Side-chain choices for a minibinder against a DUF3037 family protein

This site on a DUF3037 family protein from Pseudonocardiaceae poses a mixed chemical problem. A strand edge offers backbone hydrogen bonds, acidic and basic side chains sit close together nearby, and the end of the chain presents leucine and methionine. A binder has to suit all three surfaces at once.

Target sequence: MPHVFEHALVRAVPRPERGEFMNVGAIVYCAPLRYLRCAVEVDRDRLRALDPELDLEVLEDALRSLHQACEGSGPMAQSSVGQRFRWLTAPRSTILQTSPAHTGLTDDPDVDLGRLMSTLVQM

Starting minibinder, 68 residues: MTLDEKLDAFDQQGQKRLELKLGNNPFIFIVEKDGDAFWLFVDGYPDSKAVYTDSLDKIKAVLNILSR

Modelled complex:
């Protein structure tokens, strides 16, 4: 039985004032299944092509924090999966942002996470 | 034509959309203009742009990496 789910892309935004970005991960939230997972992947060569001045260690630290929040560890440990998804996708002006959330239908949110990573991040 | 030459021609000719097959990569890549900026995405997935920049040179660099 398909379930309504939401997803967002995780974006590296080297200079928020310029608005340039590249996807570095994906987040999938499926409320009926109490599912919230993310995957992240940095291609250093591609990110350096977008901005050679980007501090990749700062970006990777932010990605680890995002992944921890998604898993429910760290400061978000007491929050529901829905509260964590809304926090993760809230608008920000930092070097790590998300796309708007999009809705769809899923039979298996793990499969959809893999597809988003393959087609929109790893390419 | 080389990938760089295709992208230069696309920009110089005022085309809005360019489809690219890159080496052994199984995806078809699309570059579209948005005003003075460029979107890069995979054909079939237009709602989730992969790269956005106002620099054609950055688009070239990313596509050359994807073509390896």
């Amino acid at each position: 039985m398909p379930h309504v789910f939401e997803h967002a892309l995780v974006r590296a935004v080297p200079r928020p004032e310029r608005g340039e970005f590249m996807n570095v991960g994906a987040i999938v939230y499926c409320a009926p299944l109490r599912y919230l997972r993310c995957a992240v992947e940095v291609d250093r060569d591609r990110l350096r092509a977008l901005d050679p001045e980007l501090d990749l260690e700062v970006l990777e630290d932010a990605l680890r924090s995002l992944h921890q929040a998604c898993e429910g560890s760290g400061p978000m440990a007491q929050s529901s999966v829905g509260q964590r998804f809304r926090w993760l996708t809230a608008p920000r002006s930092t070097i790590l942002q998300t796309s708007p959330a999009h809705t769809g239908l899923t039979d298996d949110p793990d499969v959809d996470l893999g597809r988003l990573m393959s087609t929109l991040v790893q390419m | 034509m080389t990938l760089d030459e295709k992208l230069d021609a696309f920009d110089q000719q005022g085309q809005k959309r360019l489809e690219l097959k890159l080496g052994n990569n199984p995806f078809i890549f699309i570059v579209e203009k948005d005003g003075d900026a460029f979107w890069l995405f995979v054909d079939g997935y237009p709602d989730s742009k992969a790269v956005y920049t106002d620099s054609l040179d950055k688009i070239k660099a990313v596509l050359n990496i994807l073509s390896r």

Each variant is made from the running best and compared with it, and its mutations carry forward only if it ranks higher. All structures and outcomes here are computed predictions about the interface, not measurements. Residues marked "target" belong to the target, and all others to the binder.

How is A50G expected to bind relative to the starting design?

Prediction: Likely impaired. A50, on the binder's fourth strand, pairs its backbone with target N23 and rests its methyl group against target M123. Glycine keeps the hydrogen bond but loses the packing, and is generally less stable in a strand. A new contact between S48 and target L9 apparently does not compensate.

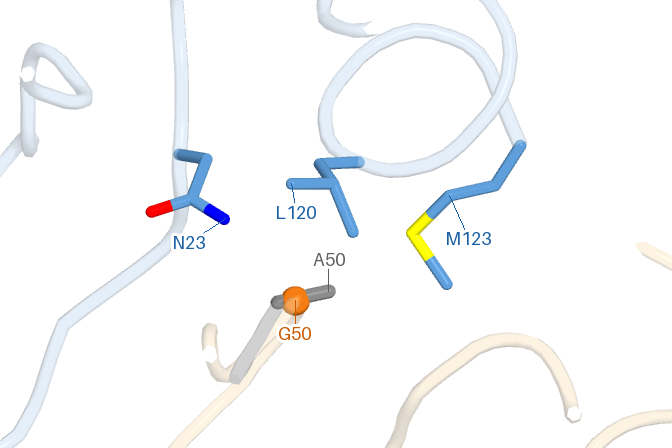
A50G with target N23, L120 and M123, showing the old side chain in gray, the new in orange and target residues in blue. The close-ups each come from a single predicted structure, whose polar contacts are dashed; some don't hold up in repeat predictions, and the text doesn't count them.

Assume D54A and L66A are introduced. Is binding predicted to drop?

Prediction: Yes, sharply. Loop residue D54 loses its salt bridge to target R18, while L66, on the second helix, gives up most of its packing against target R46 and M123. The hydrogen bond from N25 to target M123 and the salt bridge from R68 to target D45 also disappear. Either mutation could contribute.

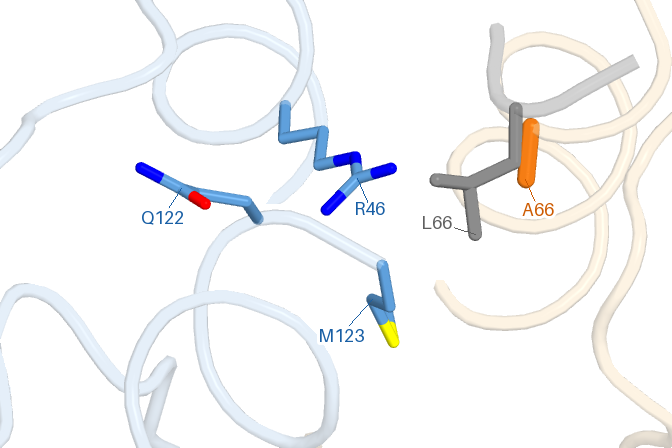
L66A with target R46, Q122 and M123.

Do A50Q and I65F compromise predicted binding relative to the running best?

Prediction: Yes, severely. Both enlarge interface side chains: A50 lies against target M123, and I65, on the second helix, against target D45 and R46. Crowding is plausible, but the variant cannot be placed reliably on the target, so its contacts are unknown.

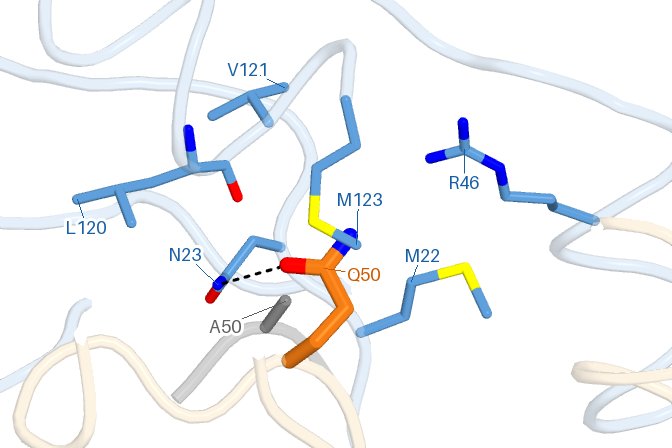
A50Q with target M22, N23, R46 and M123.

What is the expected binding outcome of F29S with R68E?

Prediction: Likely much impaired. F29S removes a second-strand ring that touches target M123, and R68E reverses the terminal residue's charge, which pairs with target D45. Lost packing and repulsion are both possible causes, though the modelled arrangement is too uncertain to confirm either.

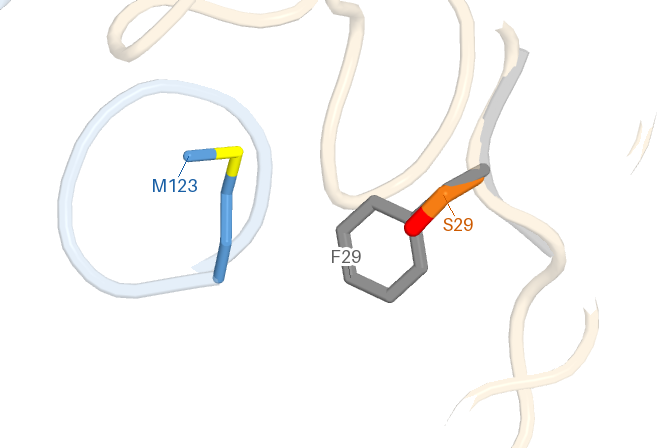
F29S with target M123, the variant laid onto the earlier design's pose.

Assume D54Y is introduced. Is binding predicted to drop?

Prediction: No, it is predicted to rise. Aspartate in this loop pairs with target R18 but also sits near the negative charge of target E20. Tyrosine gives up the salt bridge, lies against target E20 and hydrogen-bonds to it through the backbone. Relief of repulsion and added packing probably outweigh the lost pairing. D54Y joins the running best.

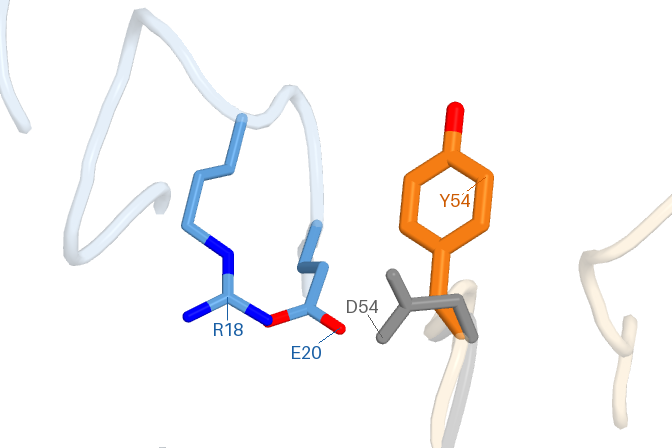
D54Y with target R18 and E20.

Does K58L compromise predicted binding?

Prediction: Yes, severely. Although close to the like-charged target R18, K58 on the second helix forms a salt bridge with target E20, leans on target L50 and hydrogen-bonds to that residue's backbone. Leucine can supply neither polar interaction, which may explain the loss, but no dependable complex emerges to show it.

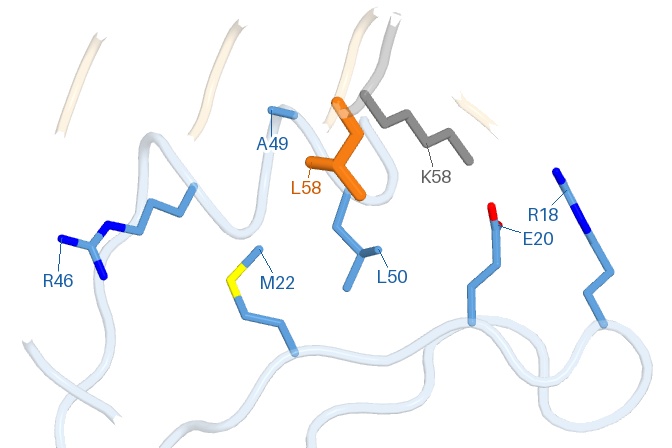
K58L with target R18, E20 and L50.

How are W39Y and T53S together expected to affect binding?

Prediction: It is likely much impaired. W39, on the third strand, has no consistent target contact in the running best, whereas T53, on the fourth, touches and hydrogen-bonds to target E20. The smaller side chains might support the binder's sheet less well, but the variant's placement is uncertain and the cause unresolved.

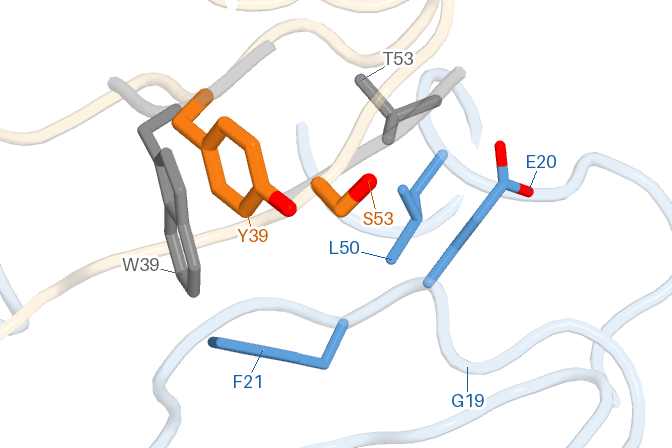
T53S and W39Y with target G19, E20, F21 and L50, the variant laid onto the earlier design's pose.

Suppose T53S and I65N are introduced. Is binding predicted to drop?

Prediction: Yes, sharply. Serine retains threonine's contacts with target E20. Asparagine touches and hydrogen-bonds to target R46 but loses isoleucine's contact with target D45. New contacts also form with target R11, M22 and A49, so the interface offers no clear explanation for so large a fall.

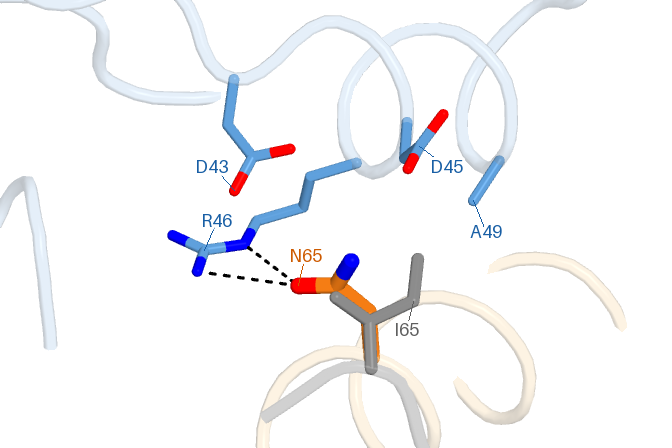
I65N with target D43, D45, R46 and A49.

Do F29Y and A50H compromise predicted binding?

Prediction: Yes, they do. Y29 keeps its packing and adds a hydrogen bond to the backbone of target M123, while N25 loses its own. H50 retains alanine's contacts, reaches target M22 and V121, and hydrogen-bonds to target R46 and the backbone of target L120. Burying these polar groups may cost more than the new bonds repay.

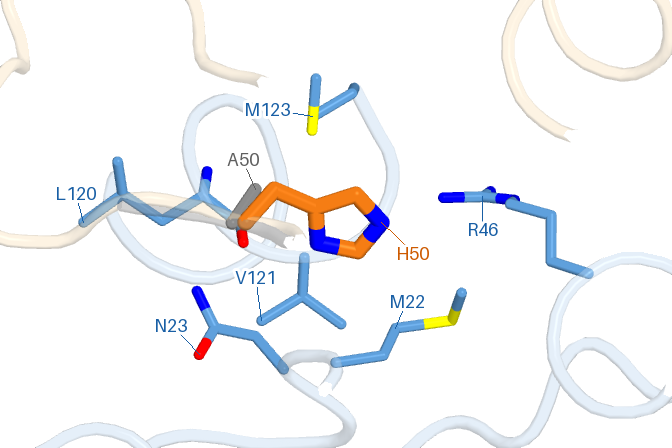
A50H with target M22, N23, R46, L120, V121 and M123.

What binding outcome is expected from S48G with K58E?

Prediction: Likely much impaired. Glycine only grazes target L9 and L120, against which loop residue S48 sits. E58 still touches target L50, but loses the hydrogen bond there and faces target E20 with a like charge. R68 also loses its salt bridge. The charge reversal is a plausible cause, though it is not tested alone.

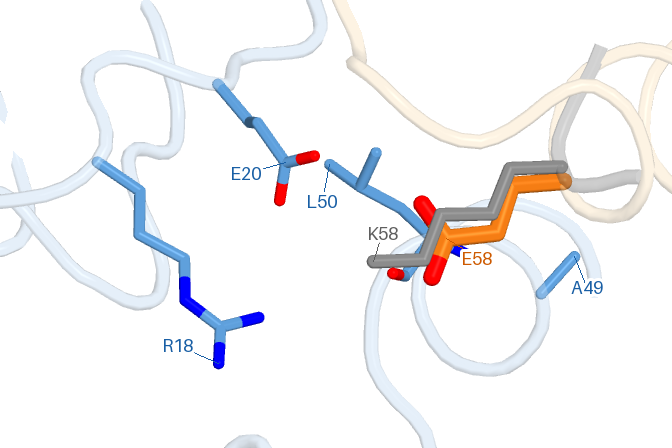
K58E with target R18, E20, A49 and L50.

Assume Y52L and Y54W are introduced. Is binding predicted to drop?

Prediction: No, it is predicted to stay about level. Leucine preserves the fourth strand's backbone pairing and packing with target F21. Tryptophan keeps tyrosine's contacts with target E20 and adds a hydrogen bond to the backbone of target R18, while V62 loses touch with target R46. Neither mutation is carried forward.

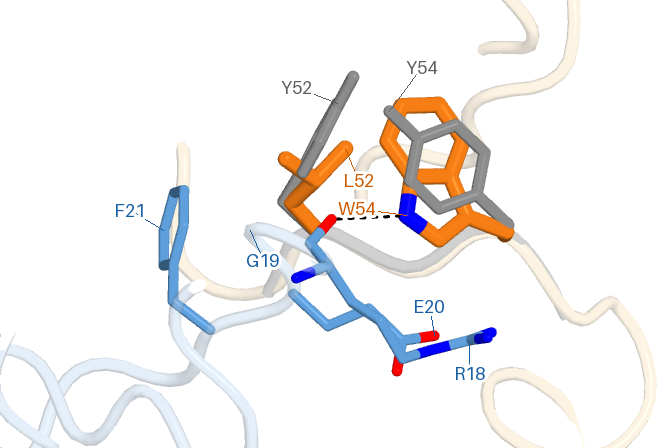
Y52L and Y54W with target R18, G19, E20 and F21.

Do V42F and Y45S compromise predicted binding?

Prediction: Yes, severely. On the third strand, F42 keeps valine's contact with target M123 and reaches target T119. In the following loop, serine loses tyrosine's hold on target T119, and N25 no longer hydrogen-bonds to target M123. A ring at 42 apparently cannot replace the one at 45, and may itself disturb the fit.

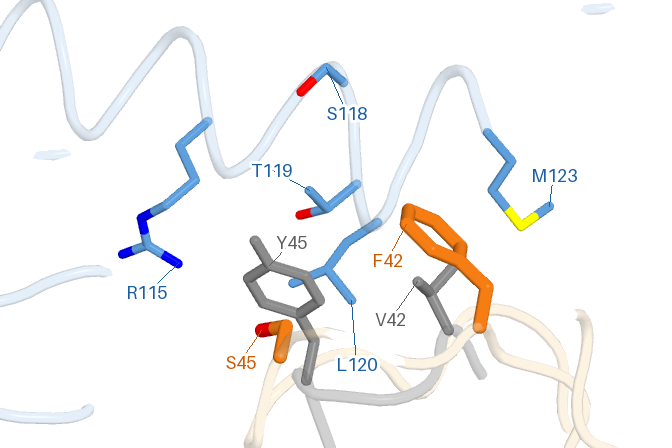
V42F and Y45S with target R115, T119, L120 and M123.

How is F27D expected to bind relative to the running best?

Prediction: Likely impaired. Loop residue F27 covers target T119 and M123, whereas aspartate only brushes target T119. L40 now meets target M123, and V42 shifts from it to target T119 and L120. A negative charge may be poorly accommodated beside this largely nonpolar patch.

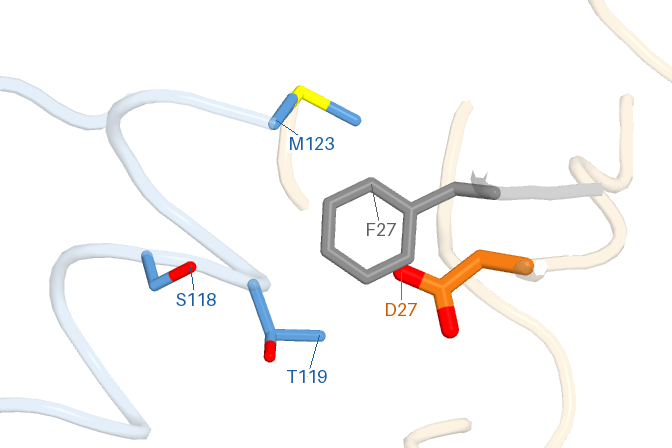
F27D with target S118, T119 and M123.

Suppose K58R and I65K are introduced. Is binding predicted to drop?

Prediction: Yes, sharply. Arginine keeps the positive charge, but its broader tip may not fit where lysine links target E20 and L50. I65K puts a positive charge where isoleucine lies against target R46. Both explanations are tentative, because the variant has no trustworthy position on the target.

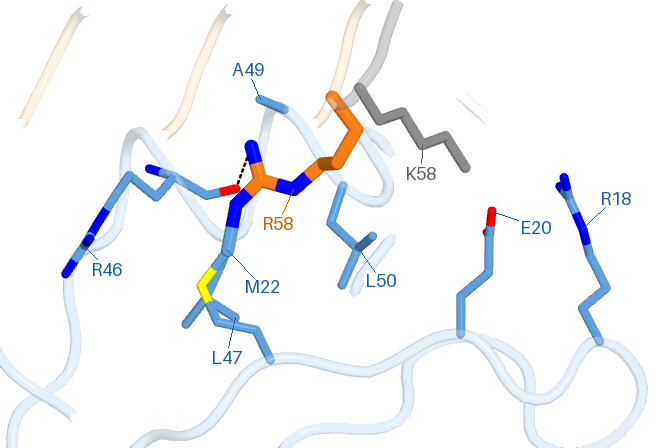
K58R with target R18, E20, R46 and L50.

Does F27H compromise predicted binding?

Prediction: No, it roughly matches the running best, which stays unchanged. Histidine maintains the contacts with target T119 and M123. L40 replaces V42 against target M123, as it does with F27D, so that shift alone is unlikely to explain aspartate's penalty.

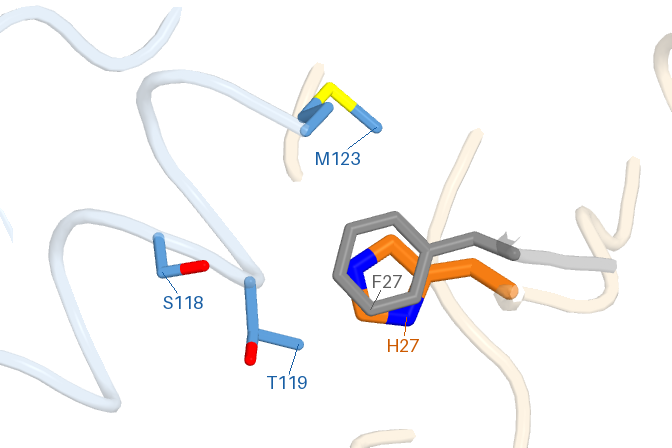
F27H with target S118, T119 and M123.

What is the expected binding outcome of F27V with Y52V?

Prediction: Likely comparable to the running best, so neither is kept. V52 preserves the backbone bond and packing with target F21, while V27 loses steady contact with the target. Unless one mutation offsets the other, packing at 27 seems dispensable, which points to charge as the trouble with aspartate.

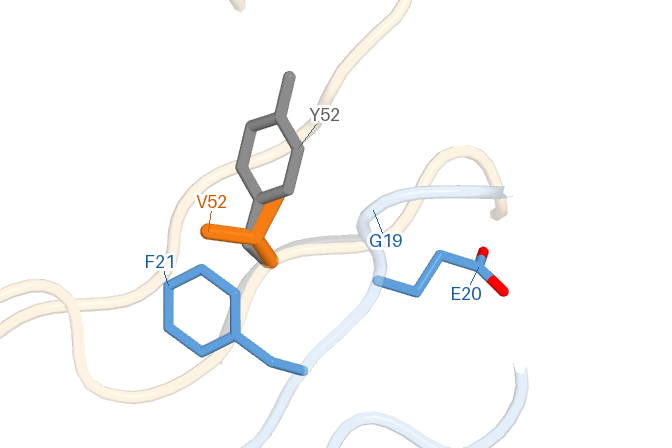
Y52V with target G19, E20 and F21.

Assume Y45N and I65D are introduced. Is binding predicted to drop?

Prediction: Yes, sharply. Y45N removes the ring that meets target T119, and I65D replaces a nonpolar contact with an acid beside target D45 and R46. Lost packing and repulsion from target D45 may both matter, although the computed complex is too uncertain to reveal new contacts.

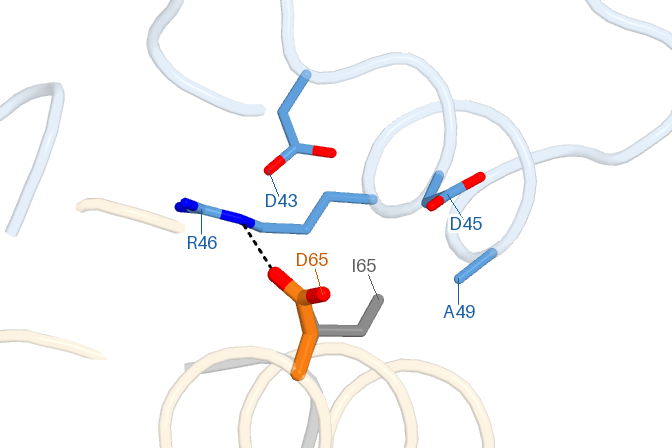
I65D with target D43, D45, R46 and A49.

Do G23K and Y52M compromise predicted binding?

Prediction: No, they improve it, and both join the running best. Loop position 23 makes no lasting target contact as glycine or lysine. M52 keeps the backbone bond and packing with target F21 and also reaches target E20. Flexible methionine may fit better, but an indirect contribution from K23 cannot be excluded.

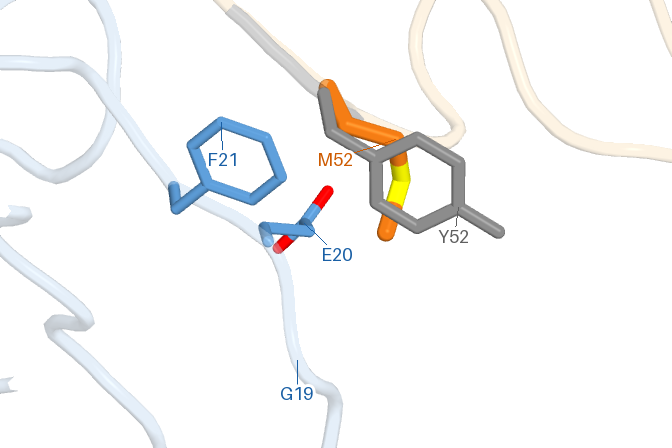
Y52M with target G19, E20 and F21.

How are K49P and V51M together expected to affect binding?

Prediction: It is likely improved, and both carry forward. Just before the fourth strand, P49 keeps the backbone hydrogen bond to target N23 and adds packing with target F21. M51, like valine, touches target M22. V42 and Y45 gain contact with target L120, and Y45 hydrogen-bonds to target R115, while S48 leaves target L9 and M52 leaves target E20. Proline may steady the loop, but the two mutations' effects cannot be separated.

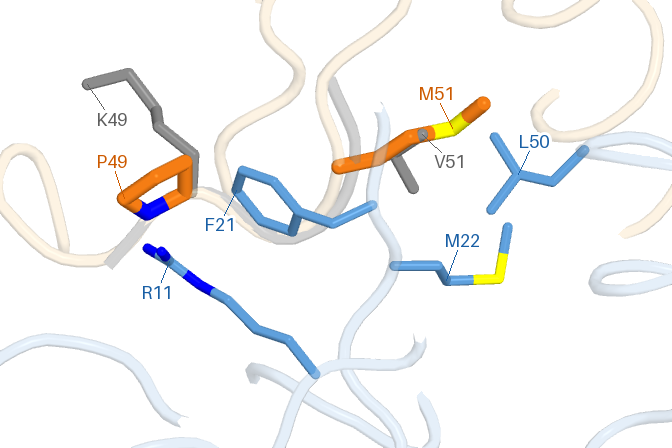
K49P and V51M with target R11, F21, M22 and L50.

The best design overall carries G23K, K49P, V51M, Y52M and D54Y. It is predicted to bind far better than the starting design, and its interface is modelled with confidence.

Its sequence: MTLDEKLDAFDQQGQKRLELKLKNNPFIFIVEKDGDAFWLFVDGYPDSPAMMTYSLDKIKAVLNILSR

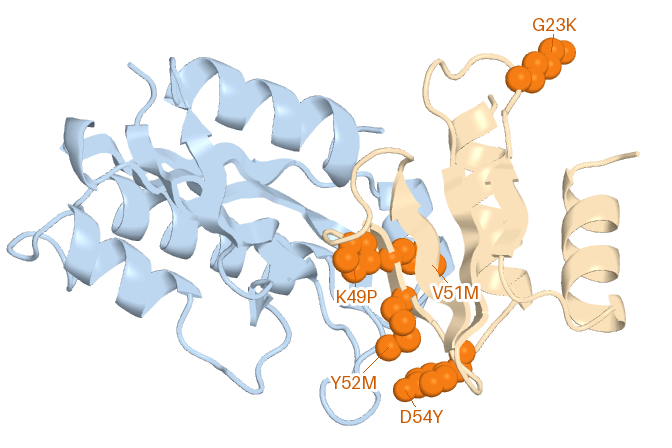
The whole final complex, with the target in pale blue, the binder in pale orange and side chains that differ from the start as orange spheres.

For this target, the predictions favor a binder strand whose positions 50 and 52 pair with the backbone of target N23 and F21. Alanine fares best among the residues tried at 50, while 52 accepts several hydrophobic side chains. The best combination has proline at 49, methionines at 51 and 52, and threonine at 53. Beside target E20, the preference is for an uncharged aromatic at 54 and lysine at 58.

Around target T119, L120 and M123, the predictions favor keeping F29, V42 and Y45, with more freedom at 27. Against target D45 and R46, they favor nonpolar I65 and L66 followed by positive R68, though the evidence for these six retained residues comes from paired mutations. They argue against acids at 27 and 54, replacing the lysine at 58, shrinking or enlarging residue 50, and trading nonpolar packing at 65 for polar groups.